# Reshaping a minibinder against ferredoxin

The target was ferredoxin from Cyanophyceae.

Target sequence: MTTATVNDCIQDCLECLRECEVCATACLTGEMSAMMAECVRLCHDCADLCDICARLMMRGSSVHQEACLACAKACELCAQECEKHSDHAVHCKTCAEACRQCAASCRAMAQAA

Starting binder, 65 residues: SKEAVKEIQKEMEENLQEMLEIQKELKKAVDSGDPEEQLEISREFLRYRNKQRKYMDKALKYLNS

Folding the sequences together gives this model.
């Protein structure tokens, strides 16, 4: 596993974190906010795990692979929920795309041992 | 109430902007490869993330009630 590959996964996690926080905020401030509650919950779960994964990778933590597996799952669930709204909420579409990319990166990182 | 929810939404949007600015610095620190700077900036980012979580919990309470 190269340093560039770890940094790429960190950047994917940070980008996913960004899009999840933007999406959750937009869902809670938009006209359809009550309809979007599950999307908000999954976005914040995903953002929390992306944050943790990025920090663990930045520190070279010995548990980062386990965190990446949990993060990949949270990203996949968030993407699935956000995709239900992607036709009418652009922030959900953008978030789902970032989540799919991050999930792929995290699964690859978890497998690199 | 509607007024309480709108106030929480306003605070969430303001806090989000601060988080995004700090995250730009964090992304730069990751690219530069400076682990001490990465950790320093991530601590500051965590403060704003904790505030956002609290606002989200309040907003979800009103939306689910």
């Amino acid at each position: 596993m190269t340093t560039a590959t770890v940094n790429d996964c960190i950047q994917d996690c940070l980008e996913c974190l960004r899009e999840c926080e933007v999406c959750a905020t937009a869902c809670l401030t938009g006209e359809m906010s009550a309809m979007m509650a599950e999307c908000v919950r999954l976005c914040h779960d995903c953002a929390d795990l992306c944050d943790i994964c990025a920090r663990l990778m930045m520190r070279g933590s010995s548990v980062h692979q386990e965190a990446c597996l949990a993060c990949a799952k949270a990203c996949e669930l968030c993407a699935q929920e956000c995709e239900k709204h992607s036709d009418h909420a652009v922030h959900c579409k953008t978030c789902a795309e970032a989540c799919r990319q991050c999930a792929a990166s995290c699964r690859a990182m978890a497998q690199a041992a | 109430s509607k007024e309480a929810v709108k106030e929480i939404q306003k605070e969430m949007e303001e806090n989000l902007q601060e988080m995004l600015e700090i995250q730009k610095e964090l992304k730069k620190a990751v690219d530069s490869g400076d682990p001490e700077e990465q950790l320093e900036i991530s601590r500051e980012f965590l403060r704003y993330r904790n505030k956002q979580r609290k606002y989200m919990d309040k907003a979800l309470k009103y939306l689910n009630s």

All structures and effects described here were predicted by a model, and none was checked by experiment.

## Glutamine 52 to asparagine

We began on the binder's second helix, where Gln52 hydrogen-bonded to the target's Thr25. The asparagine mutant was a poorer predicted binder, and the model could not place it with confidence. Asparagine has the same amide on a shorter arm, so it may have fallen short of the threonine.

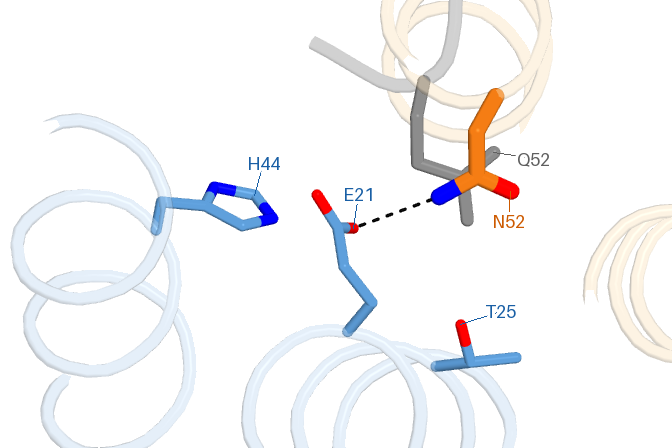
Glutamine 52 to asparagine near target Glu21, Thr25 and His44, with the old side chain gray, the new one orange and target residues blue. Dashes in these pictures mark polar contacts in a single prediction; the text follows the consensus of the predictions, so the two can differ.

## Leucine 26 to histidine, leucine 60 to phenylalanine

Leu26, on the first helix, rested against target Leu14 and Met58, while Leu60, on the second, met target Leu28 and Val40. The calculation disfavored the pair and gave no reliable complex. Either a polar ring or extra bulk could have upset these greasy contacts.

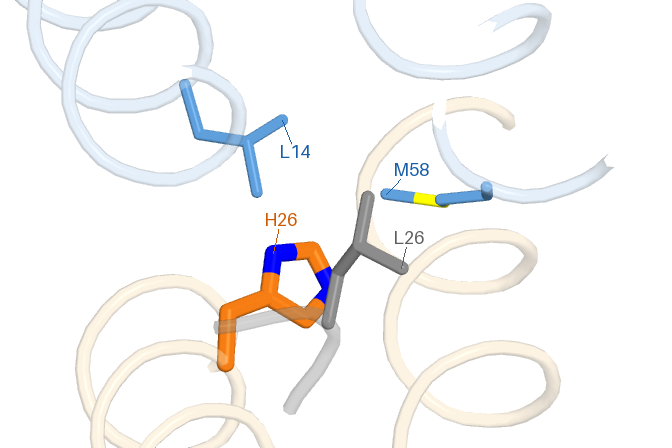
Leucine 26 to histidine, with target Leu14 and Met58.

## Leucine 16 to glutamate

Midway along the first helix, Leu16 lay against target Glu21, Val22 and Thr25. This mutant was predicted to bind more weakly, with an uncertain pose. It probably gave up nonpolar packing while putting one negative charge beside another.

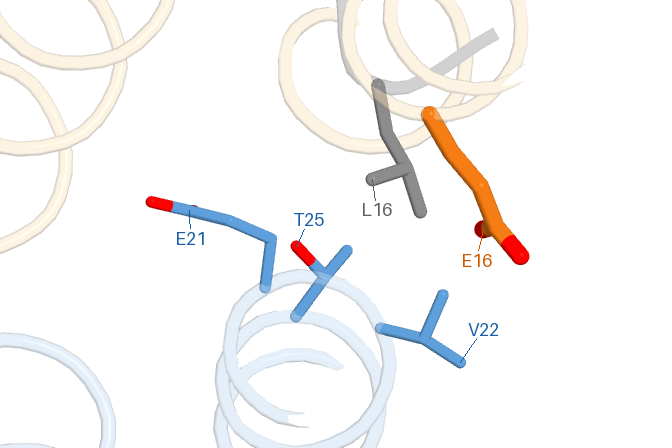
Leucine 16 to glutamate, overlaid on the parent's pose by target Glu21, Val22 and Thr25.

## Arginine 53 to asparagine

The binder's Arg53 formed a salt bridge with target Asp48. The swap was predicted to be harmful, and no dependable arrangement emerged. A short, neutral amide presumably could not replace that charge pair.

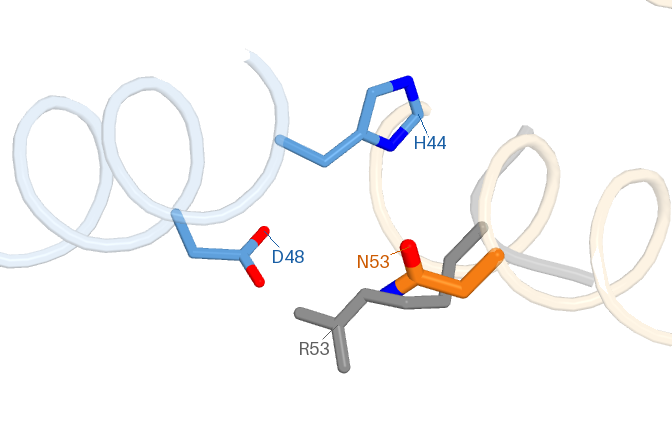
Arginine 53 to asparagine, overlaid on the parent's pose by target His44 and Asp48.

## Leucine 46 to lysine

On the second helix, Leu46 leaned on target Arg55. The lysine mutant was a far better predicted binder and became the parent sequence. Lysine kept that contact, while binder Gln52 and Asp57 gained hydrogen bonds to target Glu21 and His44, and several contacts with target Leu28 disappeared. The local packing did not explain the gain, though a positive charge near target Asp51 may have helped.

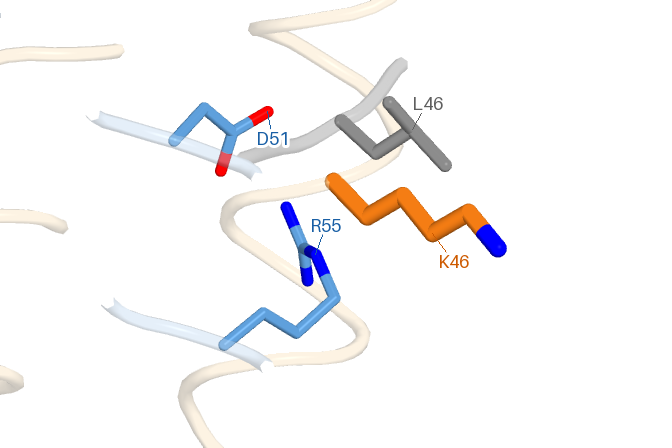
Leucine 46 to lysine, with target Asp51 and Arg55.

## Leucine 16 to tyrosine

In this parent sequence, Leu16 touched target Val22. With tyrosine, the binder was much less likely to bind, by the model, which found no convincing pose. Alongside the glutamate result, this suggested a site suited to a nonpolar side chain of modest size.

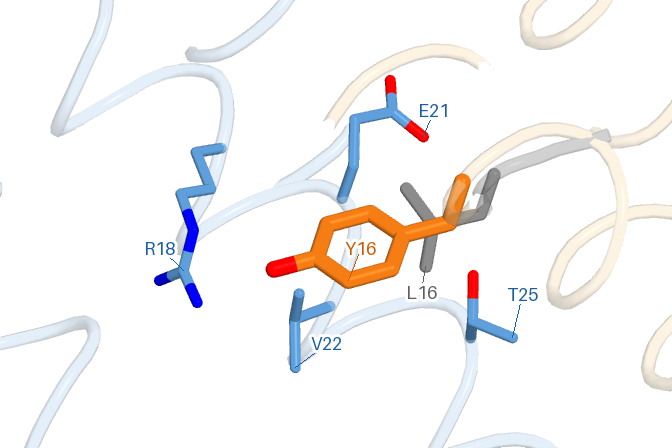
Leucine 16 to tyrosine, overlaid on the parent's pose by target Arg18, Glu21, Val22 and Thr25.

## Arginine 49 to isoleucine

From the second helix, Arg49 made salt bridges to target Glu21, Asp48 and Asp51, and lay against Leu17 and Ala47. The calculation disfavored the swap. Isoleucine retained only the Leu17 contact. Binder Lys46 and Arg53 picked up bridges to target Asp51 and Glu21, but these apparently could not make up for a long side chain reaching into the acidic patch.

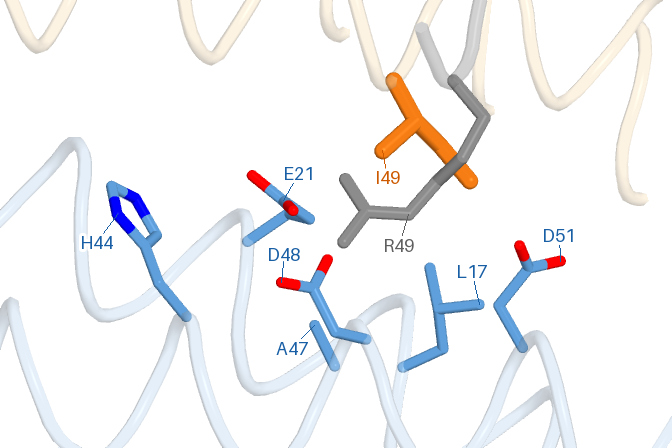
Arginine 49 to isoleucine, with target Leu17, Glu21, Asp48 and Asp51.

## Aspartate 31 to asparagine, glutamine 38 to leucine

The binder's Asp31 hydrogen-bonded to target Gln11, and its Gln38 just grazed target Met58. This mutant was predicted to bind far more weakly and could not be positioned reliably. The old contacts offered little explanation, and neither swap could be singled out.

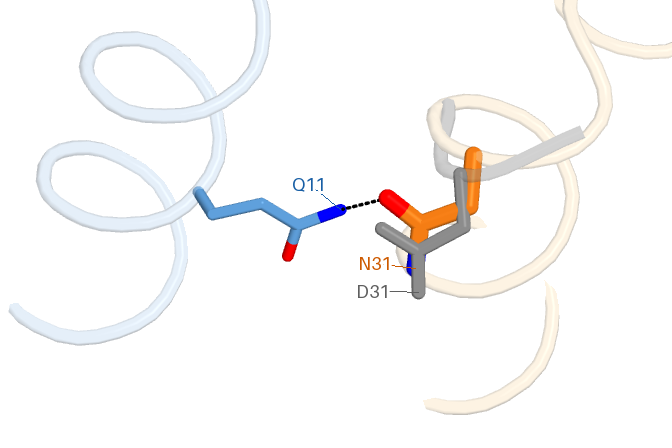
Aspartate 31 to asparagine, with target Gln11.

## Leucine 16 to serine, valine 30 to tyrosine

Leu16 met target Val22, and Val30, late in the first helix, nestled against target Asn7, Ile10 and Gln11. The result was a much poorer predicted binder, with no trustworthy pose. Serine may have left a gap, or tyrosine may have crowded its neighbors.

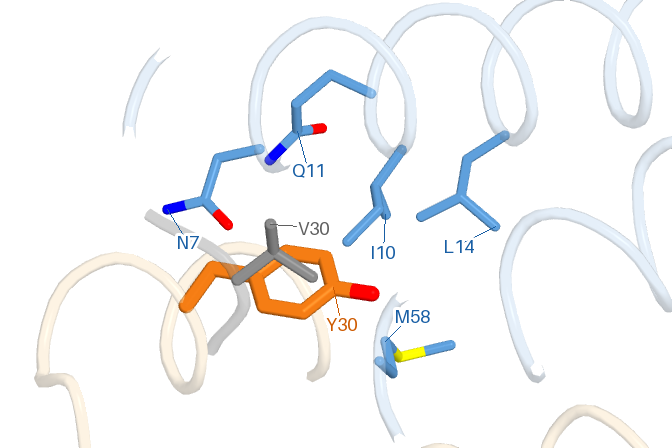
Valine 30 to tyrosine, overlaid on the parent's pose by target Asn7, Ile10 and Gln11.

## Methionine 19 to phenylalanine

Met19, on the first helix, lay against target Glu21. The swap was predicted to be harmful. The ring kept that contact and added target Arg18, but the hydrogen bonds from binder Gln52 and Asp57 to target Glu21 and His44 vanished. A rigid ring perhaps shifted the binder where flexible methionine had adapted.

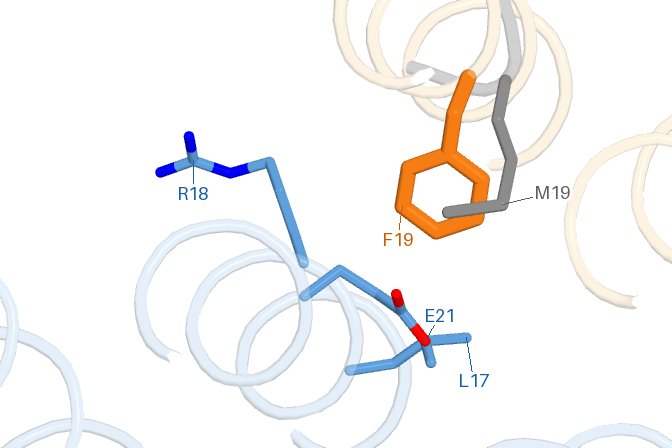
Methionine 19 to phenylalanine, with target Leu17, Arg18 and Glu21.

## Glutamine 23 to tryptophan, glutamine 38 to alanine

Gln23, on the first helix, touched target Leu14 and hydrogen-bonded to its backbone, while Gln38, on the second, only brushed target Met58. The calculation strongly favored this mutant, making it the parent sequence.

Tryptophan preserved the hydrogen bond and spread across target Leu14, Glu15 and Arg18, and alanine settled against Met58. A broad ring that can still donate a hydrogen bond plausibly suited the first site, and a small side chain may have allowed a closer approach at the second. Their separate contributions remained unknown.

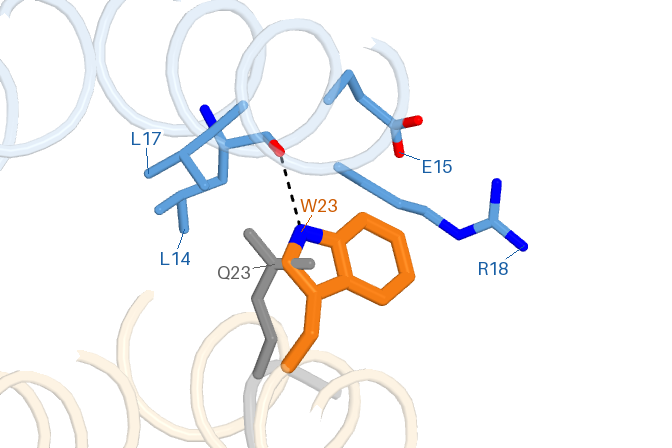
Glutamine 23 to tryptophan, with target Leu14, Glu15, Leu17 and Arg18.

## Methionine 12 to tyrosine

Early in the first helix, Met12 contacted target Leu28. The tyrosine mutant was less likely to bind, by the model. Its ring touched target Ala24, Thr25 and Leu28 and hydrogen-bonded to His44, yet binder Lys27 lost contacts with target Gln11 and Leu14. Bulk at one end of the helix may have loosened the other.

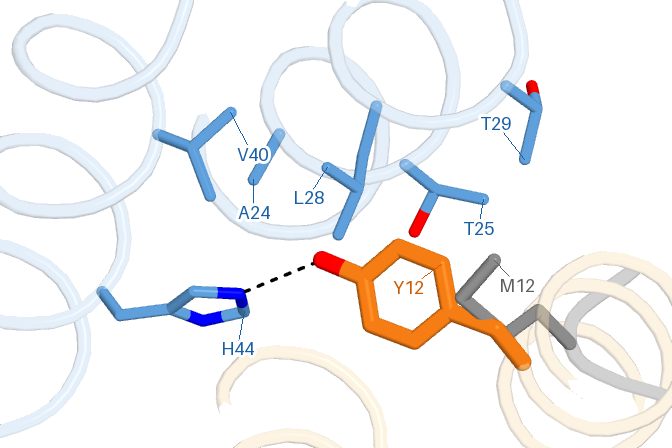
Methionine 12 to tyrosine, with target Ala24, Thr25, Leu28 and His44.

## Alanine 38 to leucine, leucine 39 to isoleucine

The binder's Ala38 sat against target Met58, and its Leu39 covered target Arg55, Met58 and Arg59. Together the swaps gave a poorer predicted binder. Leu38 scarcely reached Met58, and Ile39 held no lasting target contact. Added bulk or altered branching could have spoiled the fit.

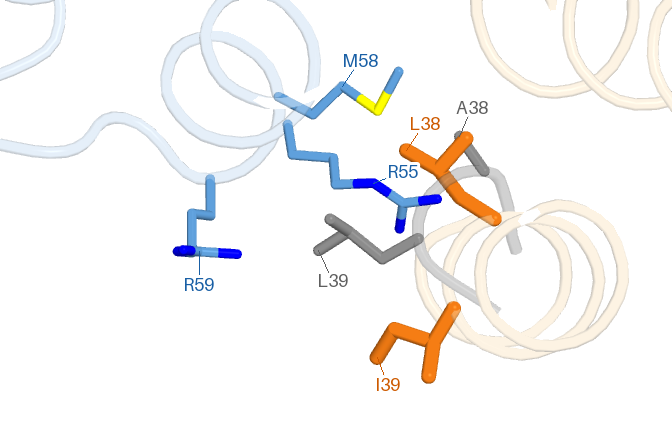
Alanine 38 to leucine and leucine 39 to isoleucine, with target Arg55, Met58 and Arg59.

## Arginine 49 to tyrosine

The binder's Arg49 still bridged the target's three acids and lay along Leu17, Glu21 and Ala47. Tyrosine was predicted to be harmless but no real gain, so arginine stayed. The ring kept the packing and hydrogen-bonded to target Asp48, at both side chain and backbone. Given the isoleucine result, reach and a polar tip seemed to matter more than charge itself.

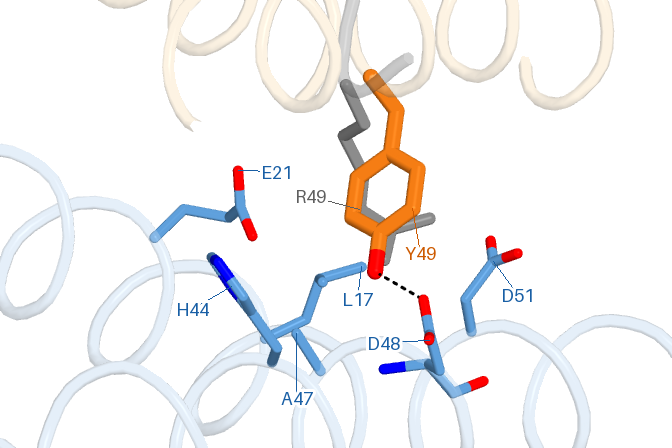
Arginine 49 to tyrosine, with target Leu17, Glu21, Ala47, Asp48 and Asp51.

## Lysine 27 to methionine

On the first helix, Lys27 hydrogen-bonded to target Gln11, touched Leu14 and formed a salt bridge with Glu15. Predicted binding was about the same, and the parent sequence stood. Methionine lay against all three residues without the polar bonds, suggesting that a long chain's packing was enough here.

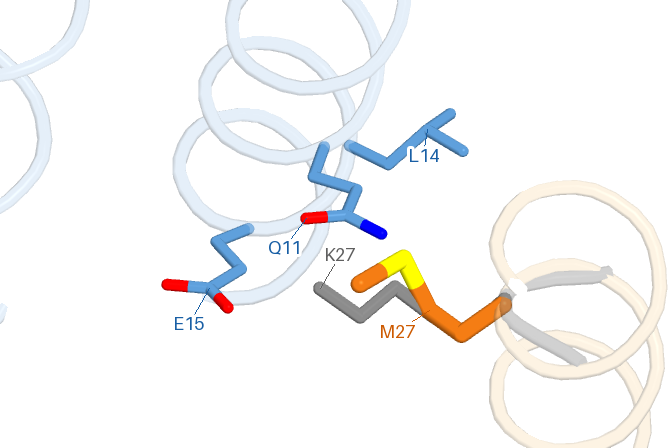
Lysine 27 to methionine, with target Gln11, Leu14 and Glu15.

## Lysine 27 to methionine, serine 42 to alanine

The Lys27 swap at target Gln11, Leu14 and Glu15 was next paired with one at binder Ser42, which lightly touched target Arg55. The calculation was essentially indifferent, and neither was kept. Methionine packed as before, while alanine met Arg55 and hydrogen-bonded to it through its own backbone. The serine hydroxyl therefore looked dispensable.

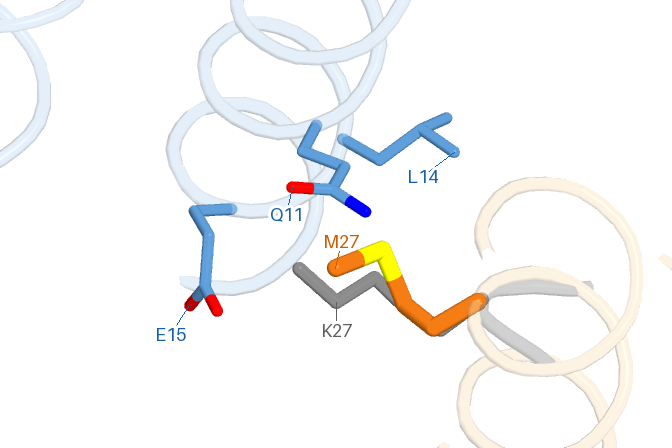
Lysine 27 to methionine in the double mutant, with target Gln11, Leu14 and Glu15.

## Leucine 39 to asparagine, arginine 49 to proline

The binder's Leu39 covered target Arg55, Met58 and Arg59, and its Arg49 engaged the acidic patch. This mutant was predicted to bind much more weakly. Asparagine only skimmed target Met58 and Arg59, and proline hardly reached Glu21. Both sites lost their hold, and proline may also have distorted the helix.

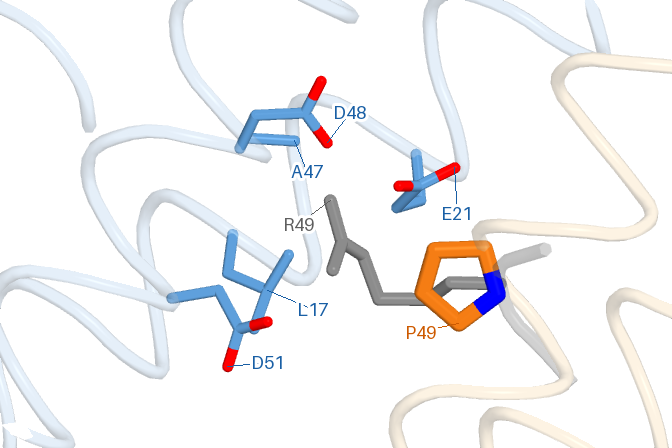
Arginine 49 to proline, with target Leu17, Glu21, Asp48 and Asp51.

## Methionine 56 to histidine

Late in the second helix, Met56 sat among target Ala24, Thr25, Leu28 and His44. The histidine mutant was predicted to bind more tightly and was carried forward. It kept all four contacts and added hydrogen bonds to Thr25 and His44. The ring likely suited this partly polar site by both filling it and bonding to its edges.

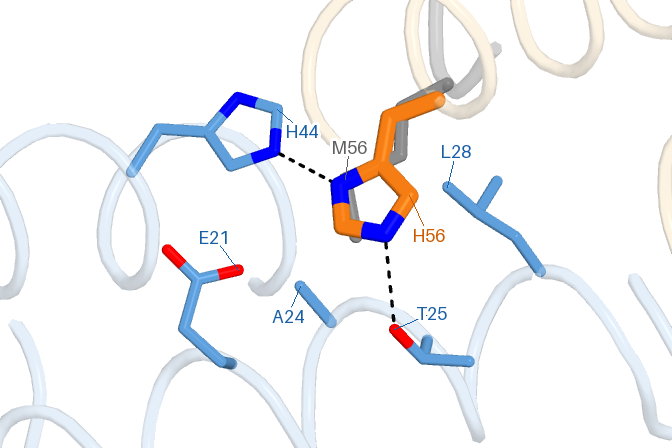
Methionine 56 to histidine, with target Ala24, Thr25, Leu28 and His44.

## What the target wanted

The best design combined leucine 46 to lysine, glutamine 23 to tryptophan, glutamine 38 to alanine and methionine 56 to histidine. It was a far better predicted binder than the start, with a confidently modelled interface in which Lys46 now formed a salt bridge with target Asp51.

Final binder: SKEAVKEIQKEMEENLQEMLEIWKELKKAVDSGDPEEALEISREFKRYRNKQRKYHDKALKYLNS

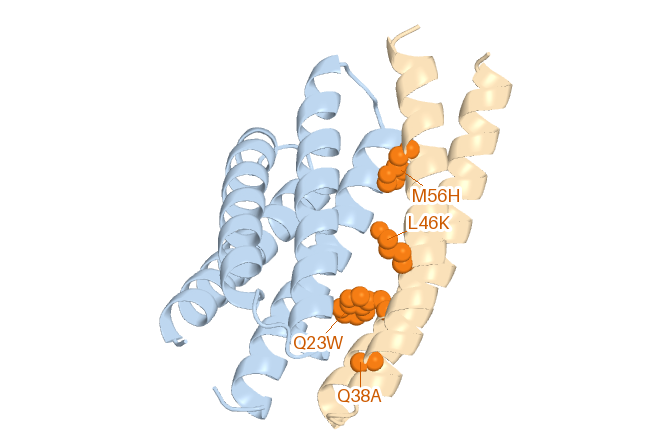
The final complex, with the target pale blue, the binder pale orange and side chains that differ from the start as orange spheres.

On the binder's first helix, the predictions favored flexible methionines at 12 and 19, and leucine at 16 against target Val22. Tryptophan at 23, over target Leu14, Glu15 and Arg18, was favored together with alanine at 38. Position 27 accepted either lysine or methionine.

On the second helix, they favored long side chains with polar tips facing the target's Glu21, Asp48 and Asp51: lysine at 46, arginine or tyrosine at 49, and arginine at 53. Glutamine at 52 and histidine at 56 supplied hydrogen bonds to target Thr25. Leucines at 26, 39 and 60 and valine at 30 looked worth keeping, though they were only changed in pairs.

The predictions argued against aromatic rings at 12, 16 and 19, an acid at 16, shorter side chains at 49, 52 and 53, and probably proline within the helix. Extra contacts alone were no guide, since the favored rings kept the existing interactions and the disfavored ones at 12 and 19 came with losses elsewhere.